User: The target is the Dihydroneopterin aldolase MtpD C-terminal domain-containing protein from a Nitrososphaeria archaeon.

Target sequence: MTELDLARRYFSLKMNDRERAIFETGIALSTILHLLHGMPIPRSRSAVRRLERAMEEVAKTQPFRRRVRVKIYPRARGGVYGYDVARGENVYASVEVRYGSSSVIGELRWIRRLGYPLMYIKEIKNHGK

Starting binder: SDEEDELIKEFEAHKKEFEKGKKKLFKKLKKLFENDDFDDEELIEILRQLQRLIPDFLKFVAKFLAKLSS

Model: All structures and binding effects discussed here are computed predictions rather than measurements.

User: The first trial mutates the binder with Leu29Tyr/Leu47Tyr. What happens?

Model: The modelled interface deteriorates sharply. Leu29 in the binder's first helix lies against target Met39 and Pro40, while Leu47 in the second meets target Leu51, Ala54, Met55 and Val58. With both tyrosines, the binder cannot be placed reliably. Large rings with polar tips may fit this nonpolar surface poorly, though either could be responsible.

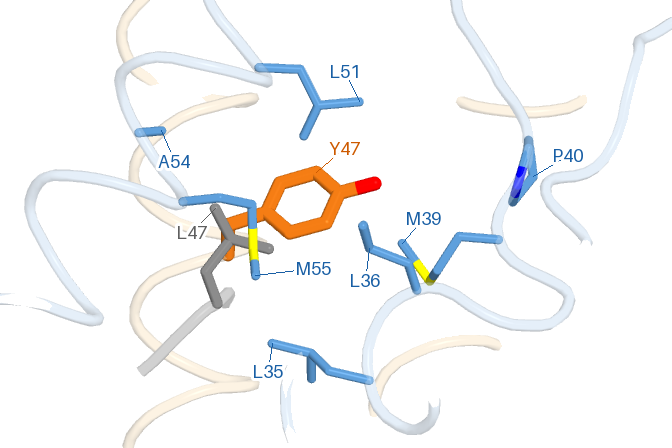
Leu47Tyr near target Met39, Leu51 and Met55, with the old side chain gray, the new one orange and target residues blue. Each close-up shows one of several predicted models, with close polar atoms joined by dashes; a bond that most other predictions lack is treated as absent in the text.

User: What about Asp36Glu/Pro55Leu?

Model: This pair is predicted to improve binding and becomes the parent sequence. In the binder's loop, Asp36 contacts target Ala47 and hydrogen-bonds to Ser44 and Arg50, whereas Glu36 only grazes Arg50. Pro55 has no steady partner, but Leu55 reaches target Gln62. That contact and the removal of a proline from a helix could explain the gain, although neither mutation is tested alone.

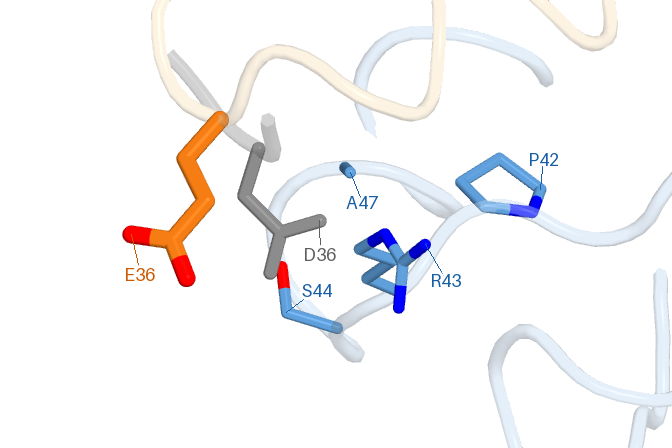
Asp36Glu beside target Arg43, Ser44 and Ala47.

User: How does Glu34Asp/Phe38Val compare with that new parent?

Model: It is expected to reduce affinity. The binder's loop residue Phe38 rests against target Ala47 and Arg50; valine keeps only the backbone hydrogen bond to Arg50. Position 34 gives up just a faint contact with target Arg43, so the missing ring seems the likelier cause.

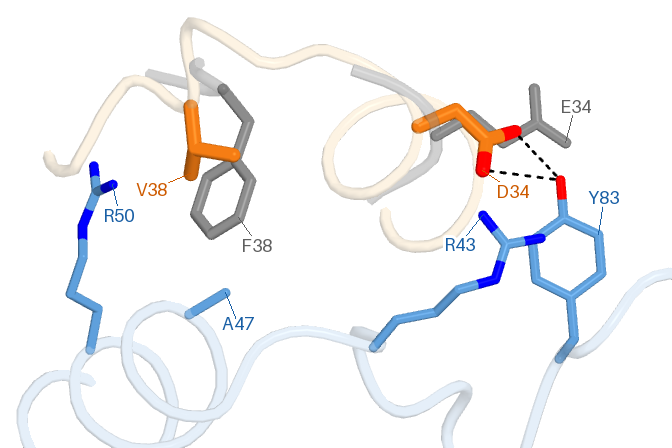
Phe38Val and Glu34Asp with target Arg43, Ala47 and Arg50.

User: And Leu29Met/Ile44Tyr?

Model: Predicted binding is about the same, so the parent stays. Met29 retains target Met39 but loses Pro40. On the second helix, Tyr44 trades isoleucine's contact with target Ala54 for Glu57 and Val58, suggesting there is room for a larger side chain.

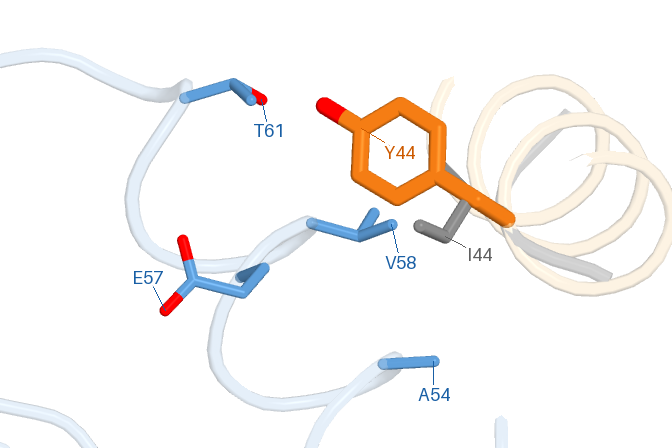
Ile44Tyr near target Ala54, Glu57 and Val58.

User: What does Glu34Ile/Leu47Ile do?

Model: The modelled interface is neither better nor worse. Ile34 has no lasting target contact. Ile47 keeps target Met55 and Val58 and exchanges Leu51 and Ala54 for Leu35. A hydrophobic residue of the same size apparently serves here despite its different branching.

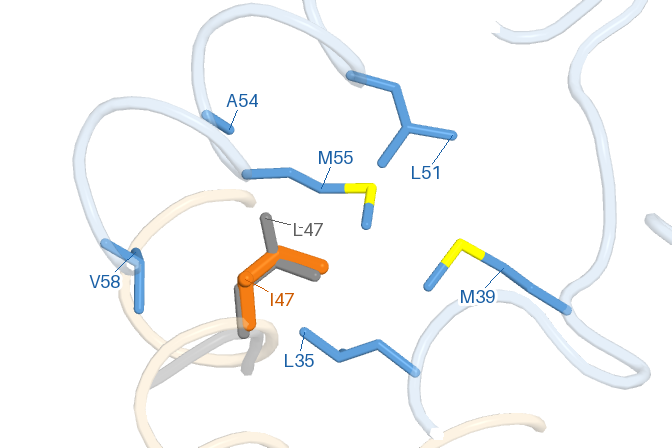
Leu47Ile among target Leu35, Leu51, Met55 and Val58.

User: Next is Phe38His/Leu47Thr.

Model: That brings a large predicted loss. His38 still engages target Arg50 but leaves Ala47, and Thr47 holds Met55 and Val58 while losing Leu51 and Ala54. Unlike isoleucine, threonine gains no new partner and brings a hydroxyl to a greasy patch. Both positions become more polar, and both may contribute.

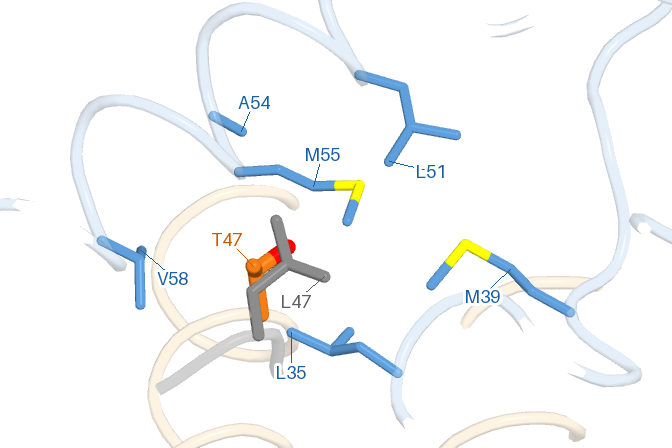
Leu47Thr with target Leu51, Ala54, Met55 and Val58.

User: Does Glu36Gln/Ile44Val make a difference?

Model: No appreciable change in affinity is expected. Gln36 brushes target Arg50 as glutamate does, and Val44 preserves the contact with target Ala54. The charge at binder position 36 seems dispensable in this setting.

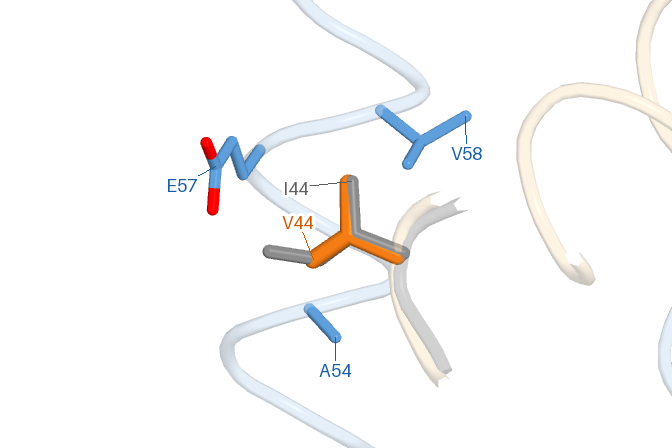
Ile44Val beside target Ala54, Glu57 and Val58.

User: What comes of Gln51Met/Ile54Val, both in the second helix?

Model: Predicted binding holds level. Gln51 hydrogen-bonds to target Thr61 and the backbone of Val58. Methionine cannot do that, but it nestles among target Thr31, Leu35, Val58 and Ala59, perhaps compensating with nonpolar contact. Val54 keeps isoleucine's partners, target Thr31, His34 and Leu35.

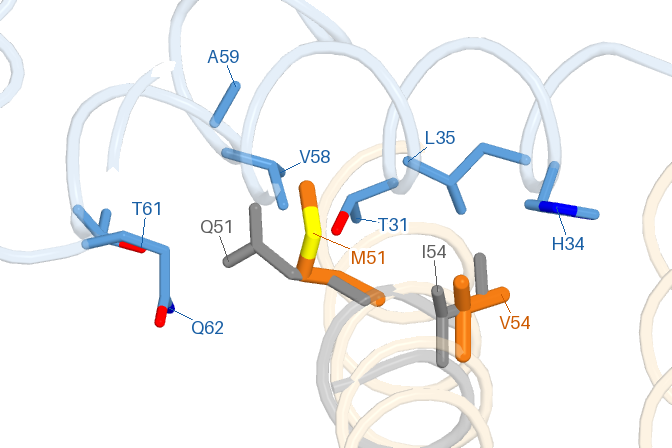
Gln51Met and Ile54Val near target Thr31, His34, Leu35, Val58 and Thr61.

User: How about Phe26His/Ile44Lys?

Model: There is no clear predicted gain or loss. Phe26 in the first helix covers the target loop from His37 to Pro40; histidine touches just Gly38 and Pro40 but hydrogen-bonds to the Gly38 backbone. Lys44 keeps target Ala54, adds Val58 and forms a salt bridge with Glu57. The two effects could be small, or could cancel.

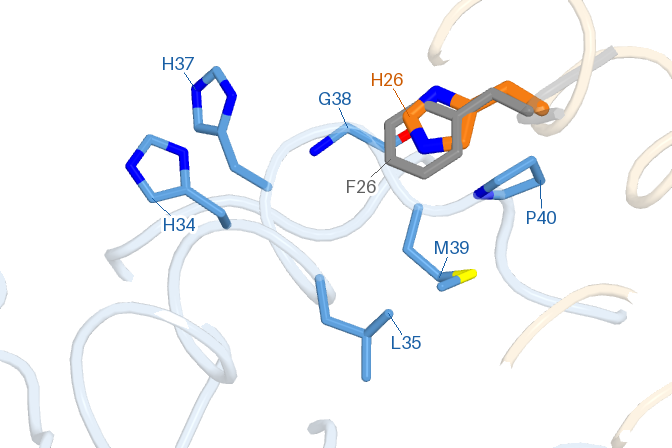
Phe26His against target His37, Gly38, Met39 and Pro40.

User: And Leu29Phe/Phe38Pro?

Model: These are predicted to impair binding severely. Pro38 retains the backbone hydrogen bond to target Arg50 but loses the side-chain contacts with it and Ala47. Phe29 adds target Leu51 to Met39 and Pro40, yet binder Phe33 loses Leu51 and binder Phe26 loses Pro40. The new ring may crowd its neighbours, and proline may constrain the loop.

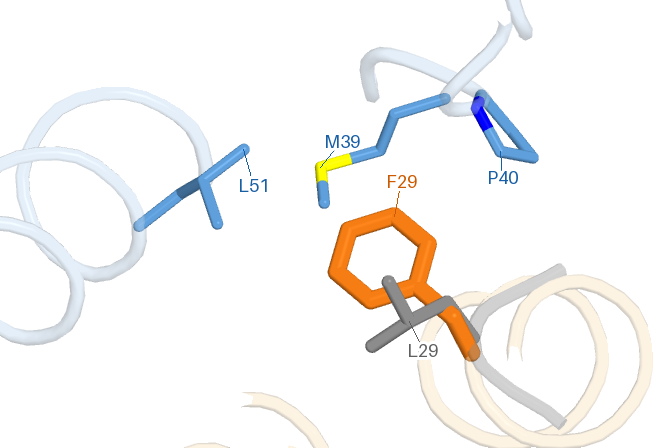
Leu29Phe with target Met39, Pro40 and Leu51.

User: What is the result of Phe38Leu/Ile44Lys?

Model: Expected affinity is essentially unchanged, and the parent remains. Leu38 preserves phenylalanine's contacts with target Ala47 and Arg50, which valine and proline do not, so reach and hydrophobicity may matter more than aromaticity. Lys44 again pairs with target Glu57.

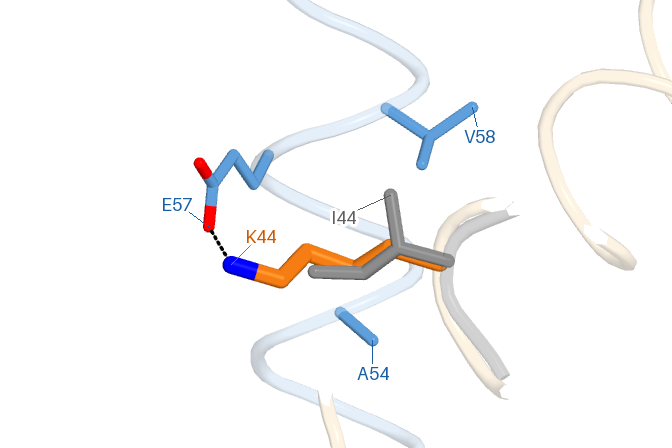
Ile44Lys near target Ala54, Glu57 and Val58.

User: What about Glu34Lys/Phe38Lys?

Model: The modelled interface deteriorates. Lys34 swaps one marginal contact for another, target Arg43 for Tyr81. Lys38 loses target Ala47 and the backbone hydrogen bond, and scarcely meets Arg50. A positive charge beside that arginine is probably a poor substitute for a nonpolar ring.

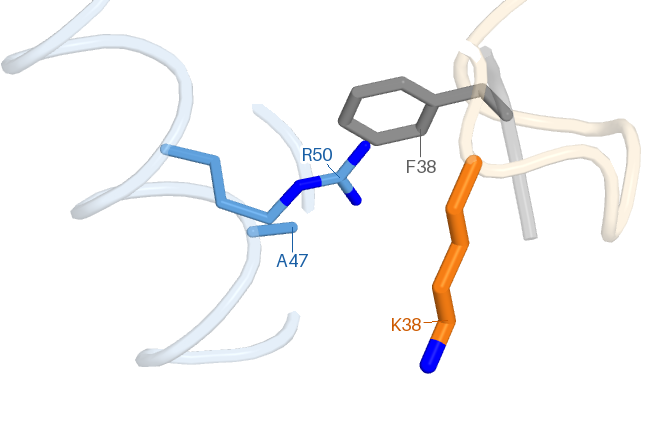
Phe38Lys beside target Ala47 and Arg50.

User: How does Phe33Gly/Ile44Thr fare?

Model: It is expected to reduce affinity greatly. Phe33 in the first helix spans target Pro40, Pro42 and Leu51, and glycine loses all of them. Thr44 only skims target Ala54, Glu57 and Val58. Since position 44 accepts varied side chains in other trials, removing Phe33 is the stronger suspect.

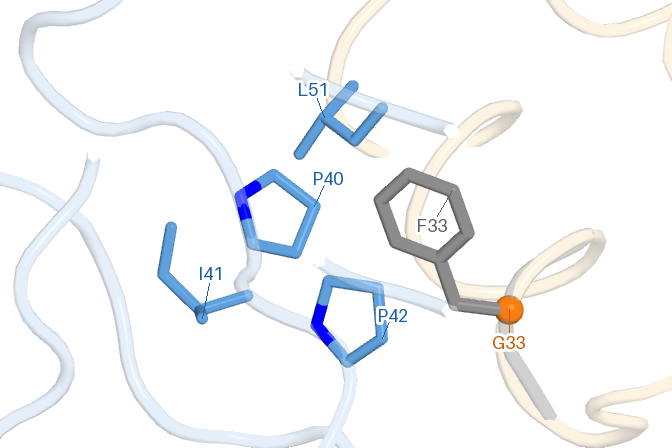
Phe33Gly with target Pro40, Ile41, Pro42 and Leu51.

User: And Ile44Lys/Leu50Gly?

Model: The modelled interface improves, and this becomes the parent sequence. Lys44 lies along target Ala54, Glu57 and Val58 and makes its salt bridge to Glu57, while binder Phe33 picks up target Ile41. Gly50 keeps only a trace of leucine's contact with target Leu35. The earlier Lys44 pairs form the same bridge without a gain, so the contacts do not fully explain this result, and neither mutation can take sole credit.

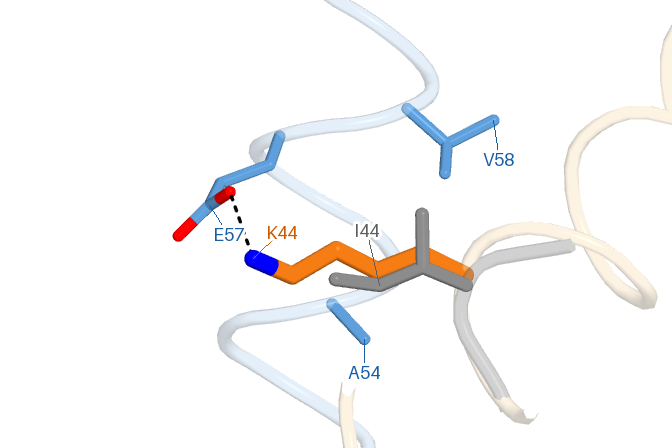
Ile44Lys alongside target Ala54, Glu57 and Val58.

User: From this parent, what does Glu36Asp/Ile54Val give?

Model: Predicted binding stays much the same. In the current parent's model, Glu36 hydrogen-bonds to target Ser44 and, through its own backbone, to Arg50. Aspartate does both and also touches Ala47. Val54 again retains target Thr31, His34 and Leu35, so both shorter side chains seem adequate.

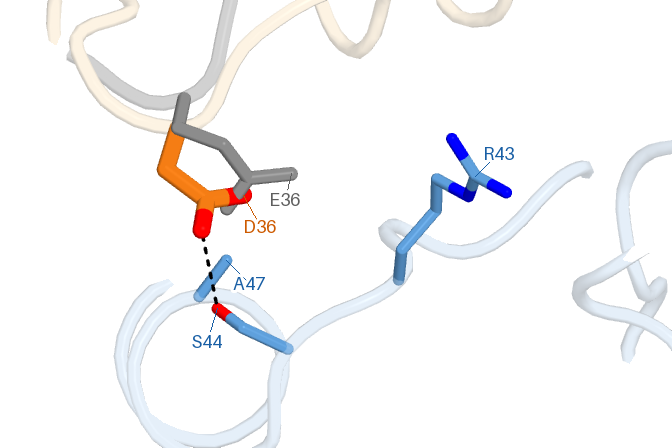
Glu36Asp near target Arg43, Ser44 and Ala47.

User: What about Gly50Ile/Ile54Ser?

Model: The result is a predicted loss. Ile50 restores contact with target Leu35, but Ser54 loses Leu35 and is left at the fringe of Thr31 and His34. Serine may be too small and polar for a site that valine fills, although added bulk at binder position 50 could also hurt.

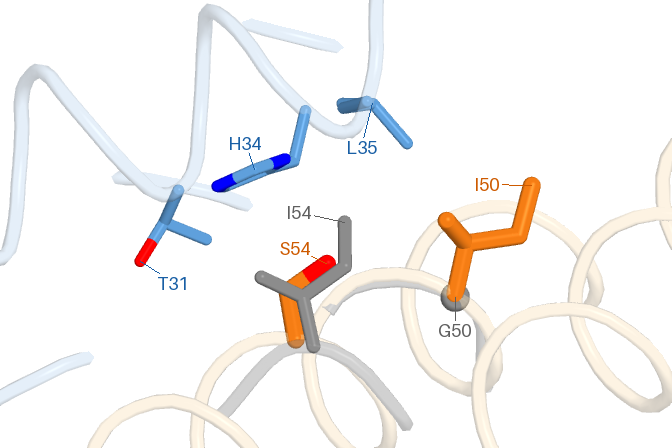
Ile54Ser and Gly50Ile with target Thr31, His34 and Leu35.

User: How does Glu36Asp/Arg52Glu turn out?

Model: Expected affinity hardly moves. Asp36 maintains the hydrogen bonds to target Ser44 and Arg50. Neither arginine nor glutamate at binder position 52 has a steady target contact, which probably explains why the charge reversal is tolerated.

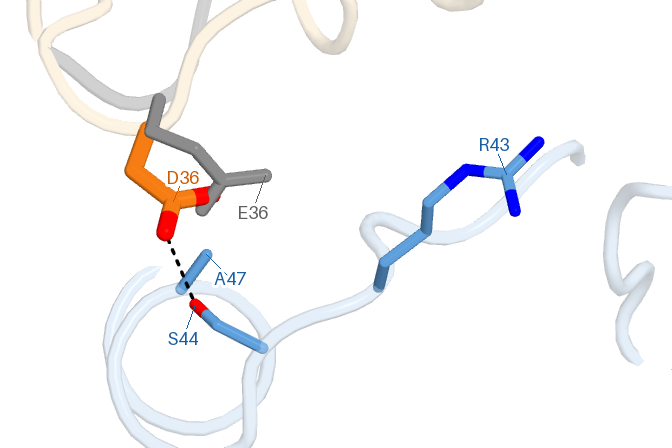
Glu36Asp with target Arg43, Ser44 and Ala47.

User: And Lys22Tyr/Asp40Ile?

Model: This pair is predicted to impair binding. Like lysine, Tyr22 in the first helix hydrogen-bonds to the backbone of target His34 and His37. Ile40 in the second helix touches target Arg50 but cannot replace aspartate's salt bridge with it. That lost charge pair is a plausible cause, though tyrosine may contribute.

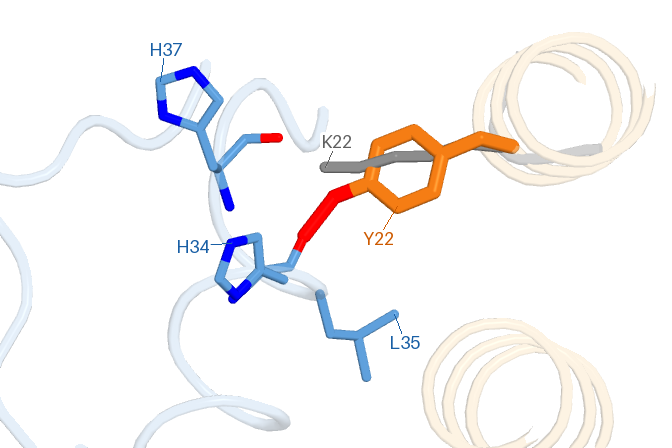
Lys22Tyr beside target His34, Leu35 and His37.

User: Which design is best overall?

Model: The one carrying Asp36Glu/Ile44Lys/Leu50Gly/Pro55Leu. Its interface is confidently modelled, with a large predicted gain over the starting binder.

Final sequence: SDEEDELIKEFEAHKKEFEKGKKKLFKKLKKLFENEDFDDEELKEILRQGQRLILDFLKFVAKFLAKLSS

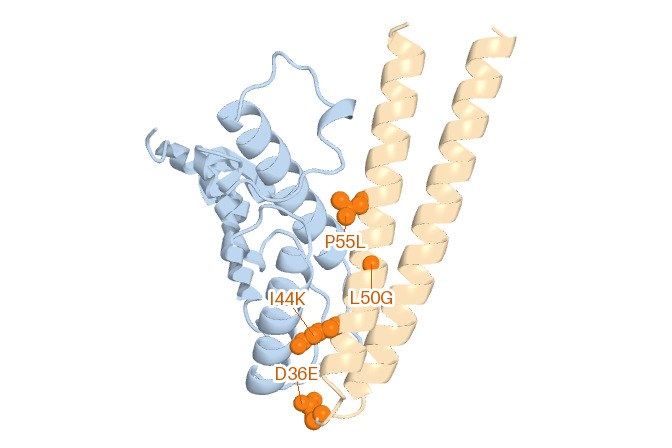
The whole final complex, with the target pale blue, the binder pale orange and side chains that differ from the start as orange spheres.

User: What does this target want from a binder?

Model: The predictions favor a hydrophobic centre with polar partners around it, bearing in mind that every trial changes two residues. Binder Phe26, Leu29 and Phe33 cover the target loop around Met39 and Pro40. Leu43 and Leu47 meet the target helix bearing Leu51 and Ala54, and Ile54 sits against target Thr31, His34 and Leu35. Medium-sized nonpolar side chains suit binder positions 29 (leucine or methionine), 47 (leucine or isoleucine) and 54 (isoleucine or valine). Position 38 favors phenylalanine or leucine against target Ala47 and Arg50.

Around the edge, the best model pairs binder Asp40 with target Arg50 and binder Lys44 with target Glu57, while binder Lys22, Glu36 and Gln51 supply hydrogen bonds. It also carries Gly50 and Leu55, whose separate contributions are unresolved. Binder positions 36, 44 and 52 appear forgiving.

The predictions argue against aromatic rings at binder positions 29 and 47, glycine at 33, small polar residues at 47 and 54, short or polar side chains at 38, and giving up the acid at 40.